The target is a phosphoglycerate/bisphosphoglycerate mutase from Sphingomonadales.

Target sequence: MKGFVLHLMRHGAPQRPGLMLGHLDEPPLASGVAACAARGAELAFSRICCSDLERAHAPARQIAARRHVPIDMDPRWRELDFGTWDGKAAQHLPADALARFWDDPDSFPPPDGETWSALLQRVGAAVEEMREDSLVLAHGGSIRAAVSYLTGLDHRGVWAFDLPYGALVSLRVWLGGKSAGQIIAIEAPAP

Starting antibody Fv, with heavy (HC) and light (LC) chains each numbered sequentially: VH: EVQLLESGGGLVQPGGSLRLSCAASGFTLELYRMTWVRQAPGKGLEWVSSIGRFIGITYYADSVKGRFTISRDNSKNTLYLQMNSLRAEDTAVYYCAKVFEYYDSALFLDLWGRGTLVTVSS VL: DIQMTQSPSSLSASVGDRVTITCRASQSIEILLNWYQQKPGKAPKLLIYAARVLQSGVPSRFSGSGSGTDFTLTISSLQPEDFATYYCQQYFSSRLTFGQGTKLEIK

Backbone model:
Amino acid sequence: MKGFVLHLMRHGAPQRPGLMLGHLDEPPLASGVAACAARGAELAFSRICCSDLERAHAPARQIAARRHVPIDMDPRWRELDFGTWDGKAAQHLPADALARFWDDPDSFPPPDGETWSALLQRVGAAVEEMREDSLVLAHGGSIRAAVSYLTGLDHRGVWAFDLPYGALVSLRVWLGGKSAGQIIAIEAPAP
Amino acid sequence: EVQLLESGGGLVQPGGSLRLSCAASGFTLELYRMTWVRQAPGKGLEWVSSIGRFIGITYYADSVKGRFTISRDNSKNTLYLQMNSLRAEDTAVYYCAKVFEYYDSALFLDLWGRGTLVTVSS
Amino acid sequence: DIQMTQSPSSLSASVGDRVTITCRASQSIEILLNWYQQKPGKAPKLLIYAARVLQSGVPSRFSGSGSGTDFTLTISSLQPEDFATYYCQQYFSSRLTFGQGTKLEIK
């Protein structure tokens, strides 16, 4: 069975990077959009997909325009729903609640937010619909969820790699039966 | 309360070894990226080493790579810095610090210990 | 690694003065810059993150500005407790780097 290549790019810095940013539509910095667009112009792919949140959608629009490729905006690629934590400065949240979330994000999701397993399920469903070499503009949590889904790494194991703003994770993906992926590159953002 | 406490500093000869400890209380150490930062007398802050959450990917400044090893013992909630082949230029106060980090967040050092002095001299 | 250059290296000022400290990065770091305050014999304390956001409990006389390569920390009216050394630190890269520091002394 012939696989395809999946490029997962984290958006550049948001205007307020110190906030808990889940589904809140915080705009990106223009410099980060430009950096992602420049990186994406160099990649090989046939289609581009993105989260519908502006910080991911903005760079995807610029790449799609430059490359003349189809774009799919898909809310299943959104960051984890942080519920009542969304838009708050993370250092103002109860330290015990944050620690429980990090330790066990299924038992202790953000209040009114989503569990790690729910994130995995919606991202996995989006991945299962892909058929060709693709670039996805997404978020730290949803990219880690895609890697977890495809490699079997758990929520702790997906911290085996760094994912700063504008970073790129590339996988070879085989779908059907038991879907799987192999990480083929992890690249820090270009200066 | 939430705090970090370094220990294990002291006087050591060049070429010698020391192990620094950083005991964490009030939080679970493995959930966070942890960092060692040093400050030579009268000098500025210099990043030394970091260890990532969970899996614990390690990073080292070029000045210490191959000589220093960061590690942690989750059962003791304690961070370590094993320092080998010590040189005079390693003389400094060594701080451990907790890195604030989550999916879409800033990366800053939000909790610091009080430091422990390492003196490397003949 | 990304080099962080602070100026001035030291500065004398009086209580009530307005003070400006600058930090320059060797490449664009967008707004991914922190400021720390360190008093003699103490650990550093975070003042500002994301170039301009005050940490909880930090007095409003402190402010930060800048983006790209050039950043500024301003203290609008110095208080006796503000005499300290100030460090910038970038987090654009996971290999963190600090500026050399600016020592602020009482005149």

All structures and binding outcomes described here are computed, not measured.

The first variant is HC p.Tyr32Ser + LC p.Phe92Leu. HC Tyr32 grazes target Ala95 and Ala99, and LC Phe92 grazes target Pro164. With these swaps, the binder is predicted to bind worse than the starting design, which remains the current lead. Leu92 still brushes Pro164, but Ser32 makes no stable contact, and LC Leu32 leaves target Pro17. Lost packing may account for the decline.

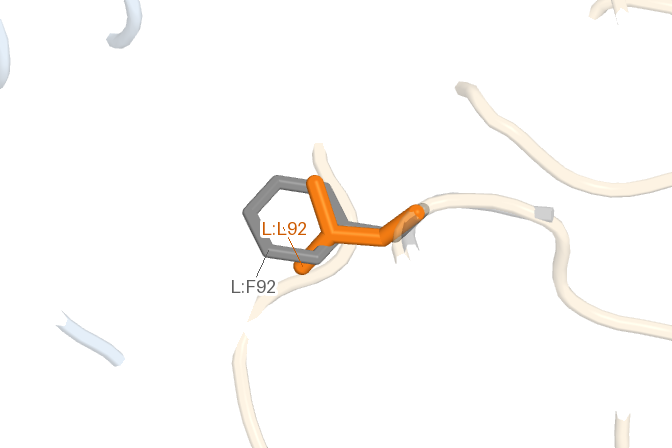
LC p.Phe92Leu, with no target residue near enough to draw; close-ups show old side chains in gray, new ones in orange and target residues in blue. Dashes in these pictures mark polar contacts in a single prediction; only those that persist from model to model count as bonds in the text.

In HC p.Tyr32Met + HC p.Asp104Glu, the same tyrosine changes along with an aspartate that forms salt bridges with target Arg10 and Arg55 and hydrogen-bonds to His11, near the like-charged Glu79. Should these swaps be made, predicted recognition deteriorates. Met32 finds no lasting partner. Glu104 reaches target Leu21 and Tyr165 but loses Arg55, suggesting that the longer acid fits this charged site less well.

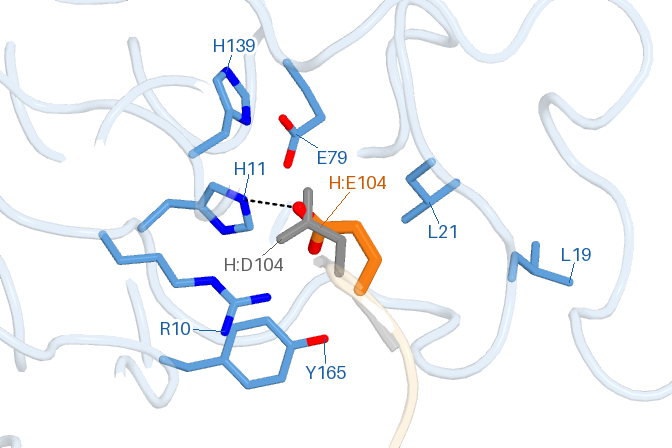
HC p.Asp104Glu with target Arg10, His11, Glu79 and Tyr165.

Consider HC p.Leu31Lys + LC p.Glu30Asp. HC Leu31 rests against target Ala99, Trp102 and Asp103, while LC Glu30 hydrogen-bonds to target Ser31 and the Gly32 backbone. The pair greatly worsens predicted binding, and the complex cannot be modelled reliably. A charge beside the tryptophan or the shorter reach of aspartate could be responsible.

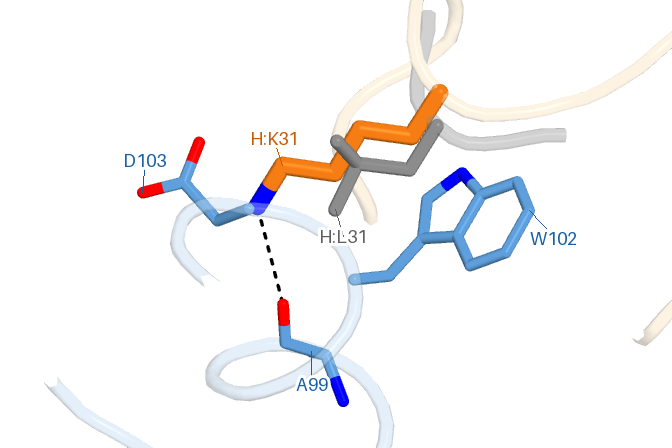
HC p.Leu31Lys with target Ala99, Trp102 and Asp103.

The binder is next altered by HC p.Leu31Val + HC p.Tyr59Phe, replacing the same leucine and a tyrosine that lightly contacts target Asp162. Its predicted grip loosens greatly. Val31 retains target Ala99 and Trp102 but not Asp103, and Phe59, lacking the hydroxyl, has no steady partner. These small losses do not readily explain so large a drop.

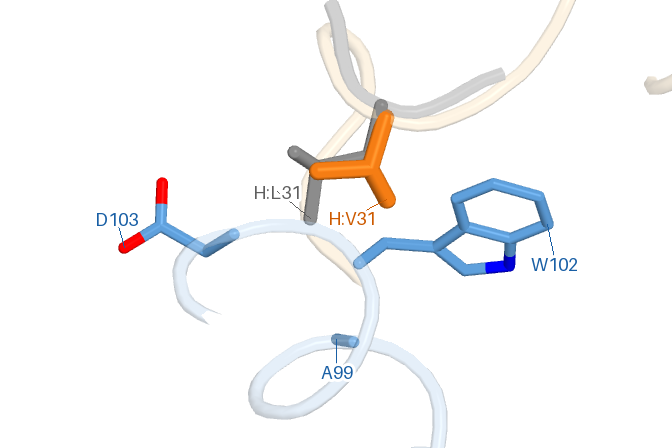
HC p.Leu31Val with target Ala99, Trp102 and Asp103.

HC p.Tyr32Leu + LC p.Arg52Tyr replaces the tyrosine near target Ala95 and Ala99 and an arginine hydrogen-bonded to the target Gln15 backbone. The model expects binding to roughly hold, and the current lead stays. Leu32 makes no stable contact, and LC Glu30 loses its bond to target Ser31. Tyr52 preserves the Gln15 bond, which therefore seems not to need a positive charge.

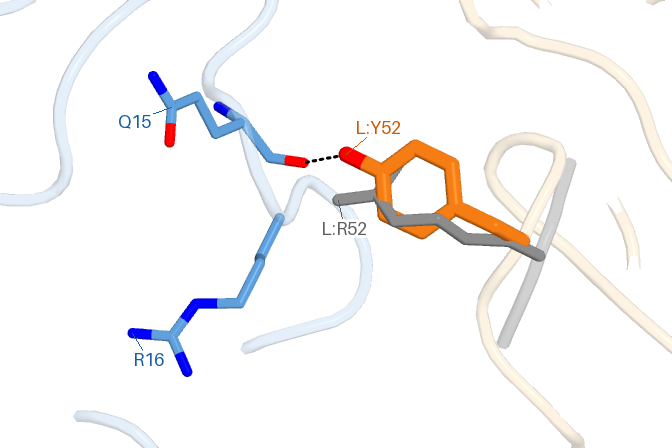
LC p.Arg52Tyr with target Gln15 and Arg16.

HC p.Tyr32Arg + LC p.Gln27Asp introduces charges at the edge of the interface, where Tyr32 skims target Ala95 and Ala99 and Gln27 skims Pro191. The combination strongly disfavors predicted binding. No dependable pose emerges, and the faint original contacts do not explain the result.

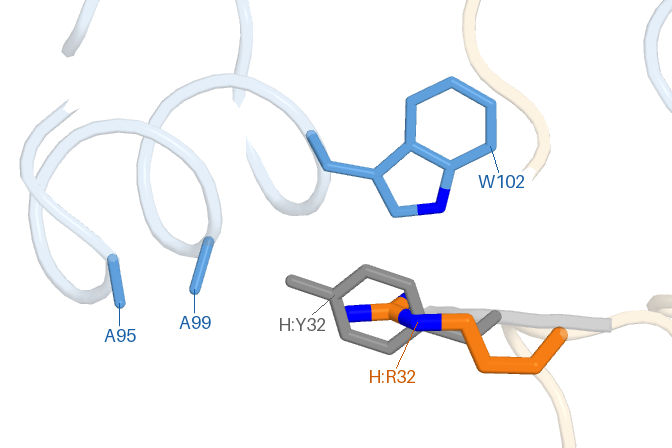
HC p.Tyr32Arg with target Ala95, Ala99 and Trp102.

HC p.Arg53Val + HC p.Phe54Arg changes neighbors in CDR-H2. Both lie against target Trp102 and Trp159, and Phe54 also meets Arg156. With these swaps in place, the binder is predicted to bind far worse, and its placement becomes uncertain. Plausibly, valine covers too little of the tryptophans, or Arg54 is repelled by target Arg156.

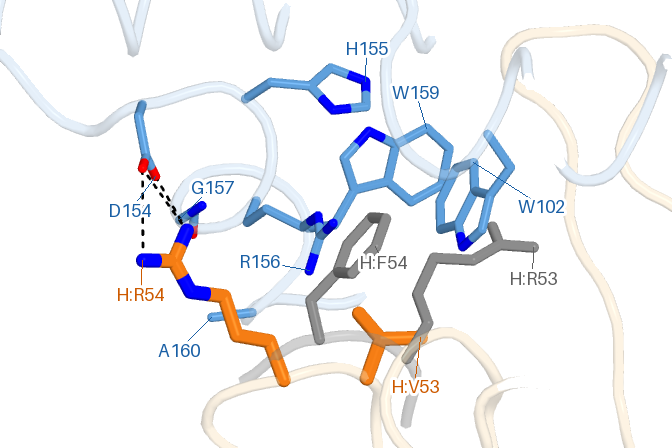
HC p.Arg53Val + HC p.Phe54Arg with target Trp102, Arg156 and Trp159.

In HC p.Ile55Val + HC p.Tyr103Trp, the outgoing isoleucine contacts target Gly157 and Ala160. The tyrosine sits among target Glu79, Phe82, Trp102, Gly141 and Trp159, with a backbone hydrogen bond to Arg10. Should both swaps be made, predicted recognition improves, so this variant becomes the current lead. Val55 adds target Trp159. Trp103 gives up Arg10 and Trp159 but hydrogen-bonds to Glu79 and reaches Leu80, Phe101 and Trp116, while HC Tyr102 gains target Pro17 and Gly18. The larger indole probably fills the aromatic pocket better, although its effect is not separated from that of Val55.

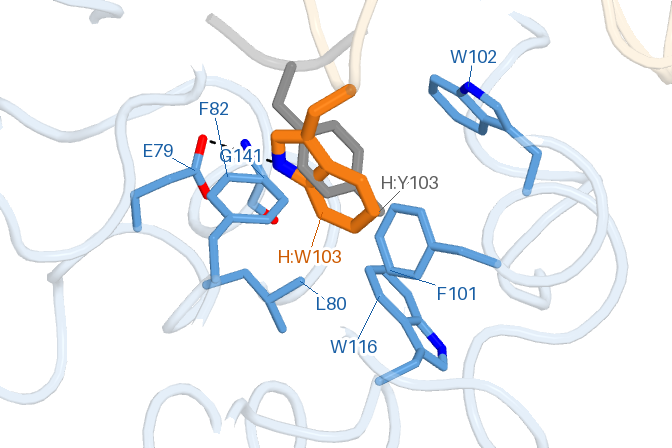
HC p.Tyr103Trp with target Glu79, Phe82, Phe101, Trp102 and Trp116.

Consider HC p.Phe54Tyr + LC p.Ala50Arg. In the current lead, Phe54 lies against target Arg156 and Trp159, and Ala50 against Pro17. These swaps make predicted binding much worse and yield no trustworthy pose. Arginine may be too bulky beside Pro17, or the added hydroxyl may not suit a site occupied by a nonpolar ring.

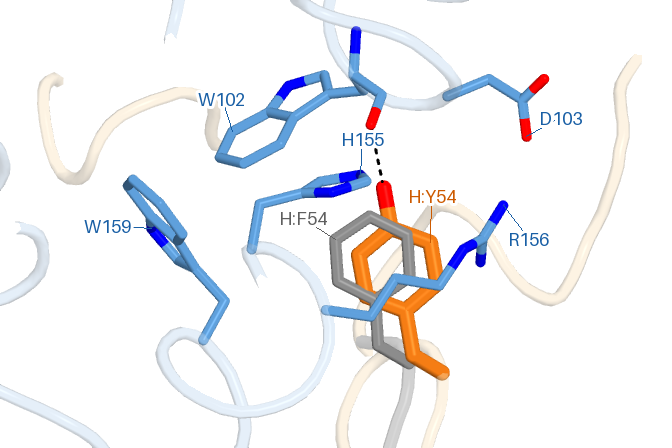
HC p.Phe54Tyr with target Trp102, Arg156 and Trp159.

The binder is then altered by HC p.Leu31Ile + LC p.Ser94Arg. Leu31 contacts target Ala99, Trp102 and Asp103, and Ser94 hydrogen-bonds to target Asp162. The predicted grip loosens. Arg94 forms a salt bridge with Asp162, but Ile31, like valine earlier, misses Asp103. Branching near the backbone may fit position 31 poorly, and the new salt bridge is not enough to bring a net gain.

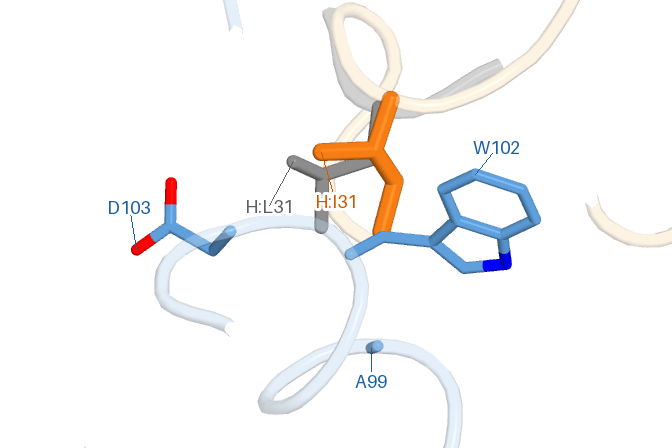
HC p.Leu31Ile with target Ala99, Trp102 and Asp103.

HC p.Tyr102Val + HC p.Phe108Tyr alters CDR-H3. Tyr102 covers target Pro17 through Met20 and Ala90, hydrogen-bonding to the Pro17 and Leu19 backbones, while Phe108 only brushes Gln91. The model expects binding to rise, and both swaps join the current lead. Val102 keeps target Gly18, Met20 and Ala90 without those hydrogen bonds, Tyr108 still brushes Gln91, and HC Leu107 now meets Pro17. A smaller residue at 102 may let the loop settle better, though the contacts do not clearly explain the gain.

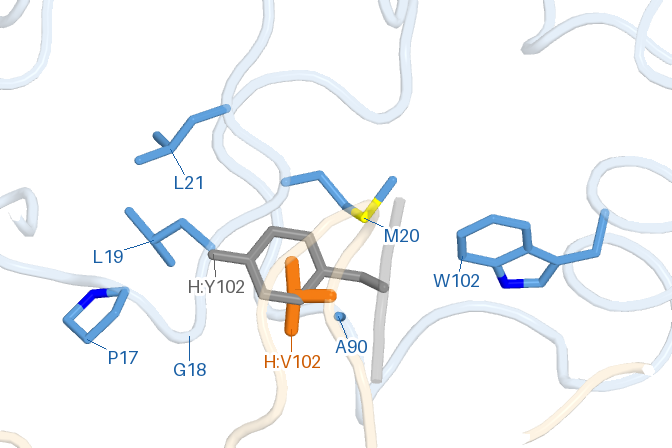
HC p.Tyr102Val with target Pro17, Gly18, Leu19, Met20 and Ala90.

HC p.Tyr32His + HC p.Arg53Asp replaces a tyrosine now grazing only target Ala99 and the arginine lying across target Trp102 and Trp159. The pair disfavors predicted binding. His32 has no stable contact, and Asp53 hydrogen-bonds to Trp102 but leaves Trp159. HC Tyr59 also loses a hydrogen bond to target Asp162 present in the current lead. As with valine, a short side chain at 53 may be unable to span the tryptophans.

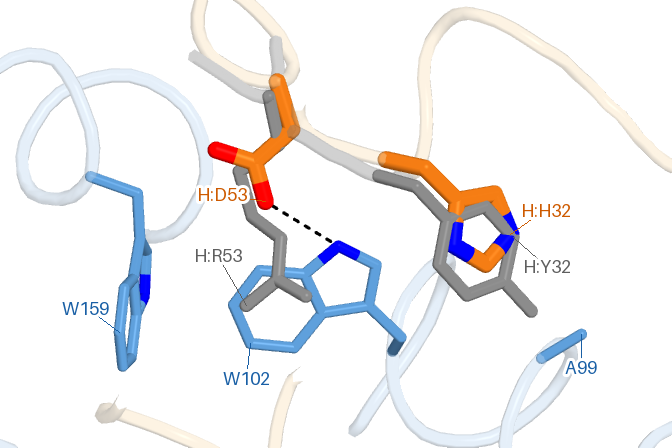
HC p.Tyr32His + HC p.Arg53Asp with target Ala99, Trp102 and Trp159.

In HC p.Glu30Ser + HC p.Ser105Thr, the outgoing glutamate forms a salt bridge with target Arg156 but lies near the like-charged Asp103. Ser105 hydrogen-bonds to target Arg10 and Tyr165. With these swaps, the binder is predicted to bind about the same, and they are not carried forward. Thr105 keeps both bonds, Ser30 makes no steady contact, and HC Tyr32 gains target Trp102. Losing an attraction and a repulsion together may roughly cancel out.

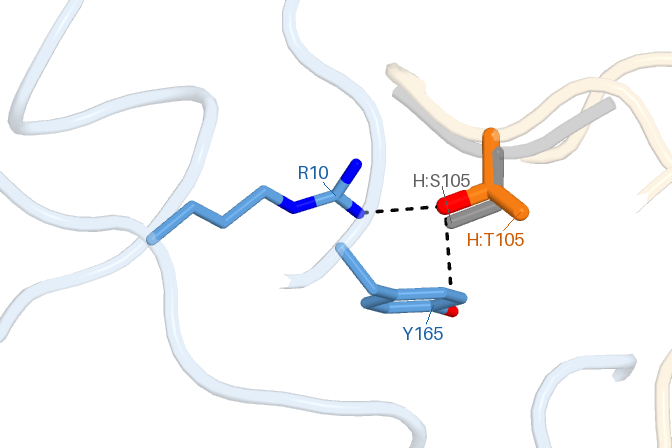
HC p.Ser105Thr with target Arg10 and Tyr165.

HC p.Ser105Thr + LC p.Ile31Val pairs the same serine swap with the shortening of an isoleucine that rests on target Pro17 and Leu29. Should these be made, predicted recognition continues essentially unaltered, and the current lead stands. Both new residues keep their partners, although LC Glu30 loses its bond to target Gly32. Retaining the hydroxyl at HC 105 and nonpolar character at LC 31 appears sufficient.

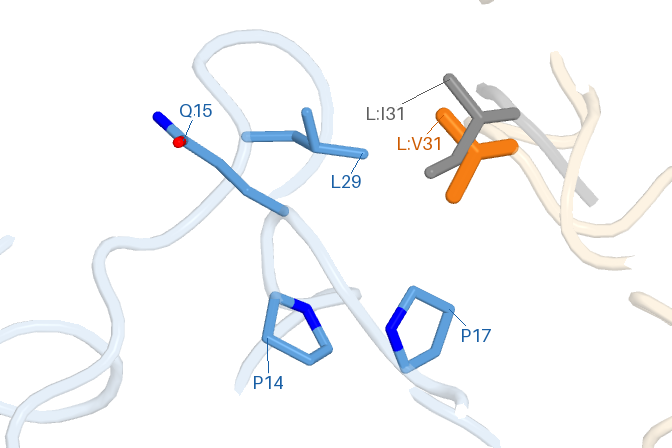
LC p.Ile31Val with target Pro14, Gln15, Pro17 and Leu29.

Consider HC p.Leu31Glu + HC p.Asp104Val. Leu31 still meets target Ala99, Trp102 and Asp103. Asp104 now forms a salt bridge with target Arg144, lies against Gly140 and Trp159, and makes a backbone hydrogen bond to Arg10. The pair sharply worsens predicted binding, leaving no reliable pose. Likely causes are an acid placed beside target Asp103 and the removal of the charge that pairs with Arg144.

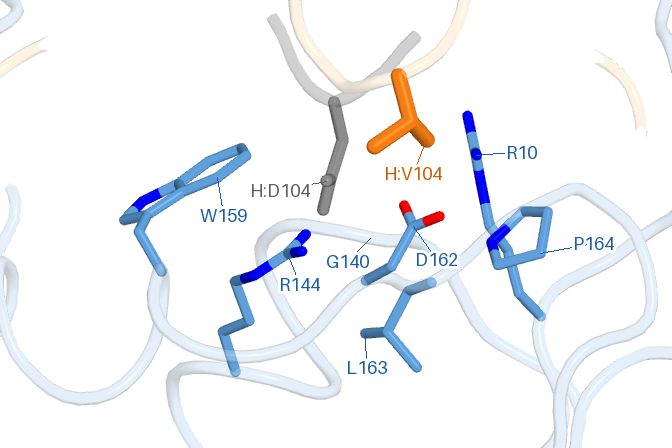
HC p.Asp104Val with target Arg10, Gly140, Arg144 and Trp159.

The binder is also altered by HC p.Ile57Val + HC p.Ala106Pro. Ile57 skims target Trp159 through Asp162, and Ala106 has no stable contact in the current lead. The predicted grip tightens, and both swaps are kept. Val57 remains a light contact, Pro106 has no steady partner, and HC Val55 leaves target Gly157. The contacts do not explain the gain, although proline may stiffen CDR-H3 in a favorable shape.

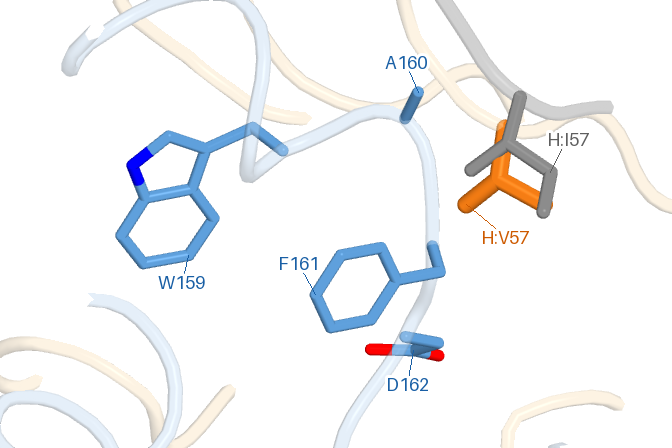
HC p.Ile57Val with target Trp159, Ala160, Phe161 and Asp162.

The best design overall carries HC p.Ile55Val + p.Ile57Val + p.Tyr102Val + p.Tyr103Trp + p.Ala106Pro + p.Phe108Tyr, with LC unchanged. It is predicted to bind far better than the starting design, through a confidently modelled interface.

Final sequence: VH: EVQLLESGGGLVQPGGSLRLSCAASGFTLELYRMTWVRQAPGKGLEWVSSIGRFVGVTYYADSVKGRFTISRDNSKNTLYLQMNSLRAEDTAVYYCAKVFEVWDSPLYLDLWGRGTLVTVSS VL: DIQMTQSPSSLSASVGDRVTITCRASQSIEILLNWYQQKPGKAPKLLIYAARVLQSGVPSRFSGSGSGTDFTLTISSLQPEDFATYYCQQYFSSRLTFGQGTKLEIK

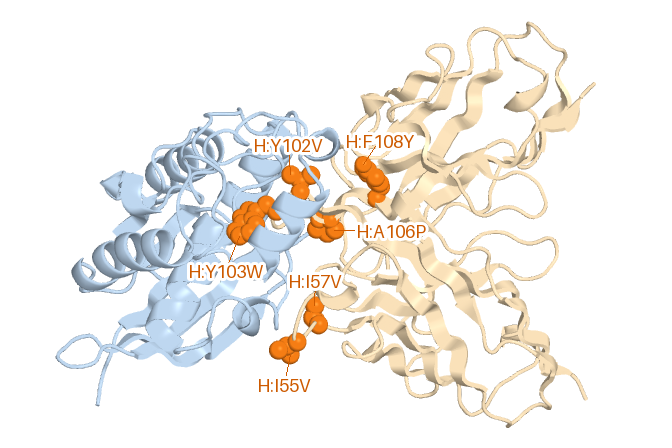
The whole final complex, with the target in pale blue, the binder in pale orange and side chains that differ from the start as orange spheres.

Because the swaps come in pairs, preferences at single positions are inferences. The predictions favor a CDR-H3 with tryptophan at HC 103, in the pocket formed by target Glu79, Phe82, Phe101 and Trp102. Beside it they favor aspartate at HC 104 for target Arg144, and serine or threonine at HC 105 for Arg10 and Tyr165. Valine at HC 102 suits target Met20 and Ala90, and proline at HC 106 and tyrosine at HC 108 accompany predicted gains.

Around target Trp102 and Trp159, the predictions favor leucine at HC 31, arginine at HC 53 and phenylalanine at HC 54, with valines nearby at HC 55 and 57. Target Pro17 takes nonpolar side chains from LC 31, 32 and 50, while HC Arg33, HC Tyr59 and LC Ser94 supply polar partners for target Asp162. LC Glu30 is best kept near target Ser31 and Gly32.

Changes at HC 30 and LC 52 appear tolerable. Those to avoid, on these predictions, are charged or β-branched residues at HC 31, short residues at HC 53, arginine or tyrosine at HC 54, a longer acid or a nonpolar residue at HC 104, and arginine at HC 32 or LC 50.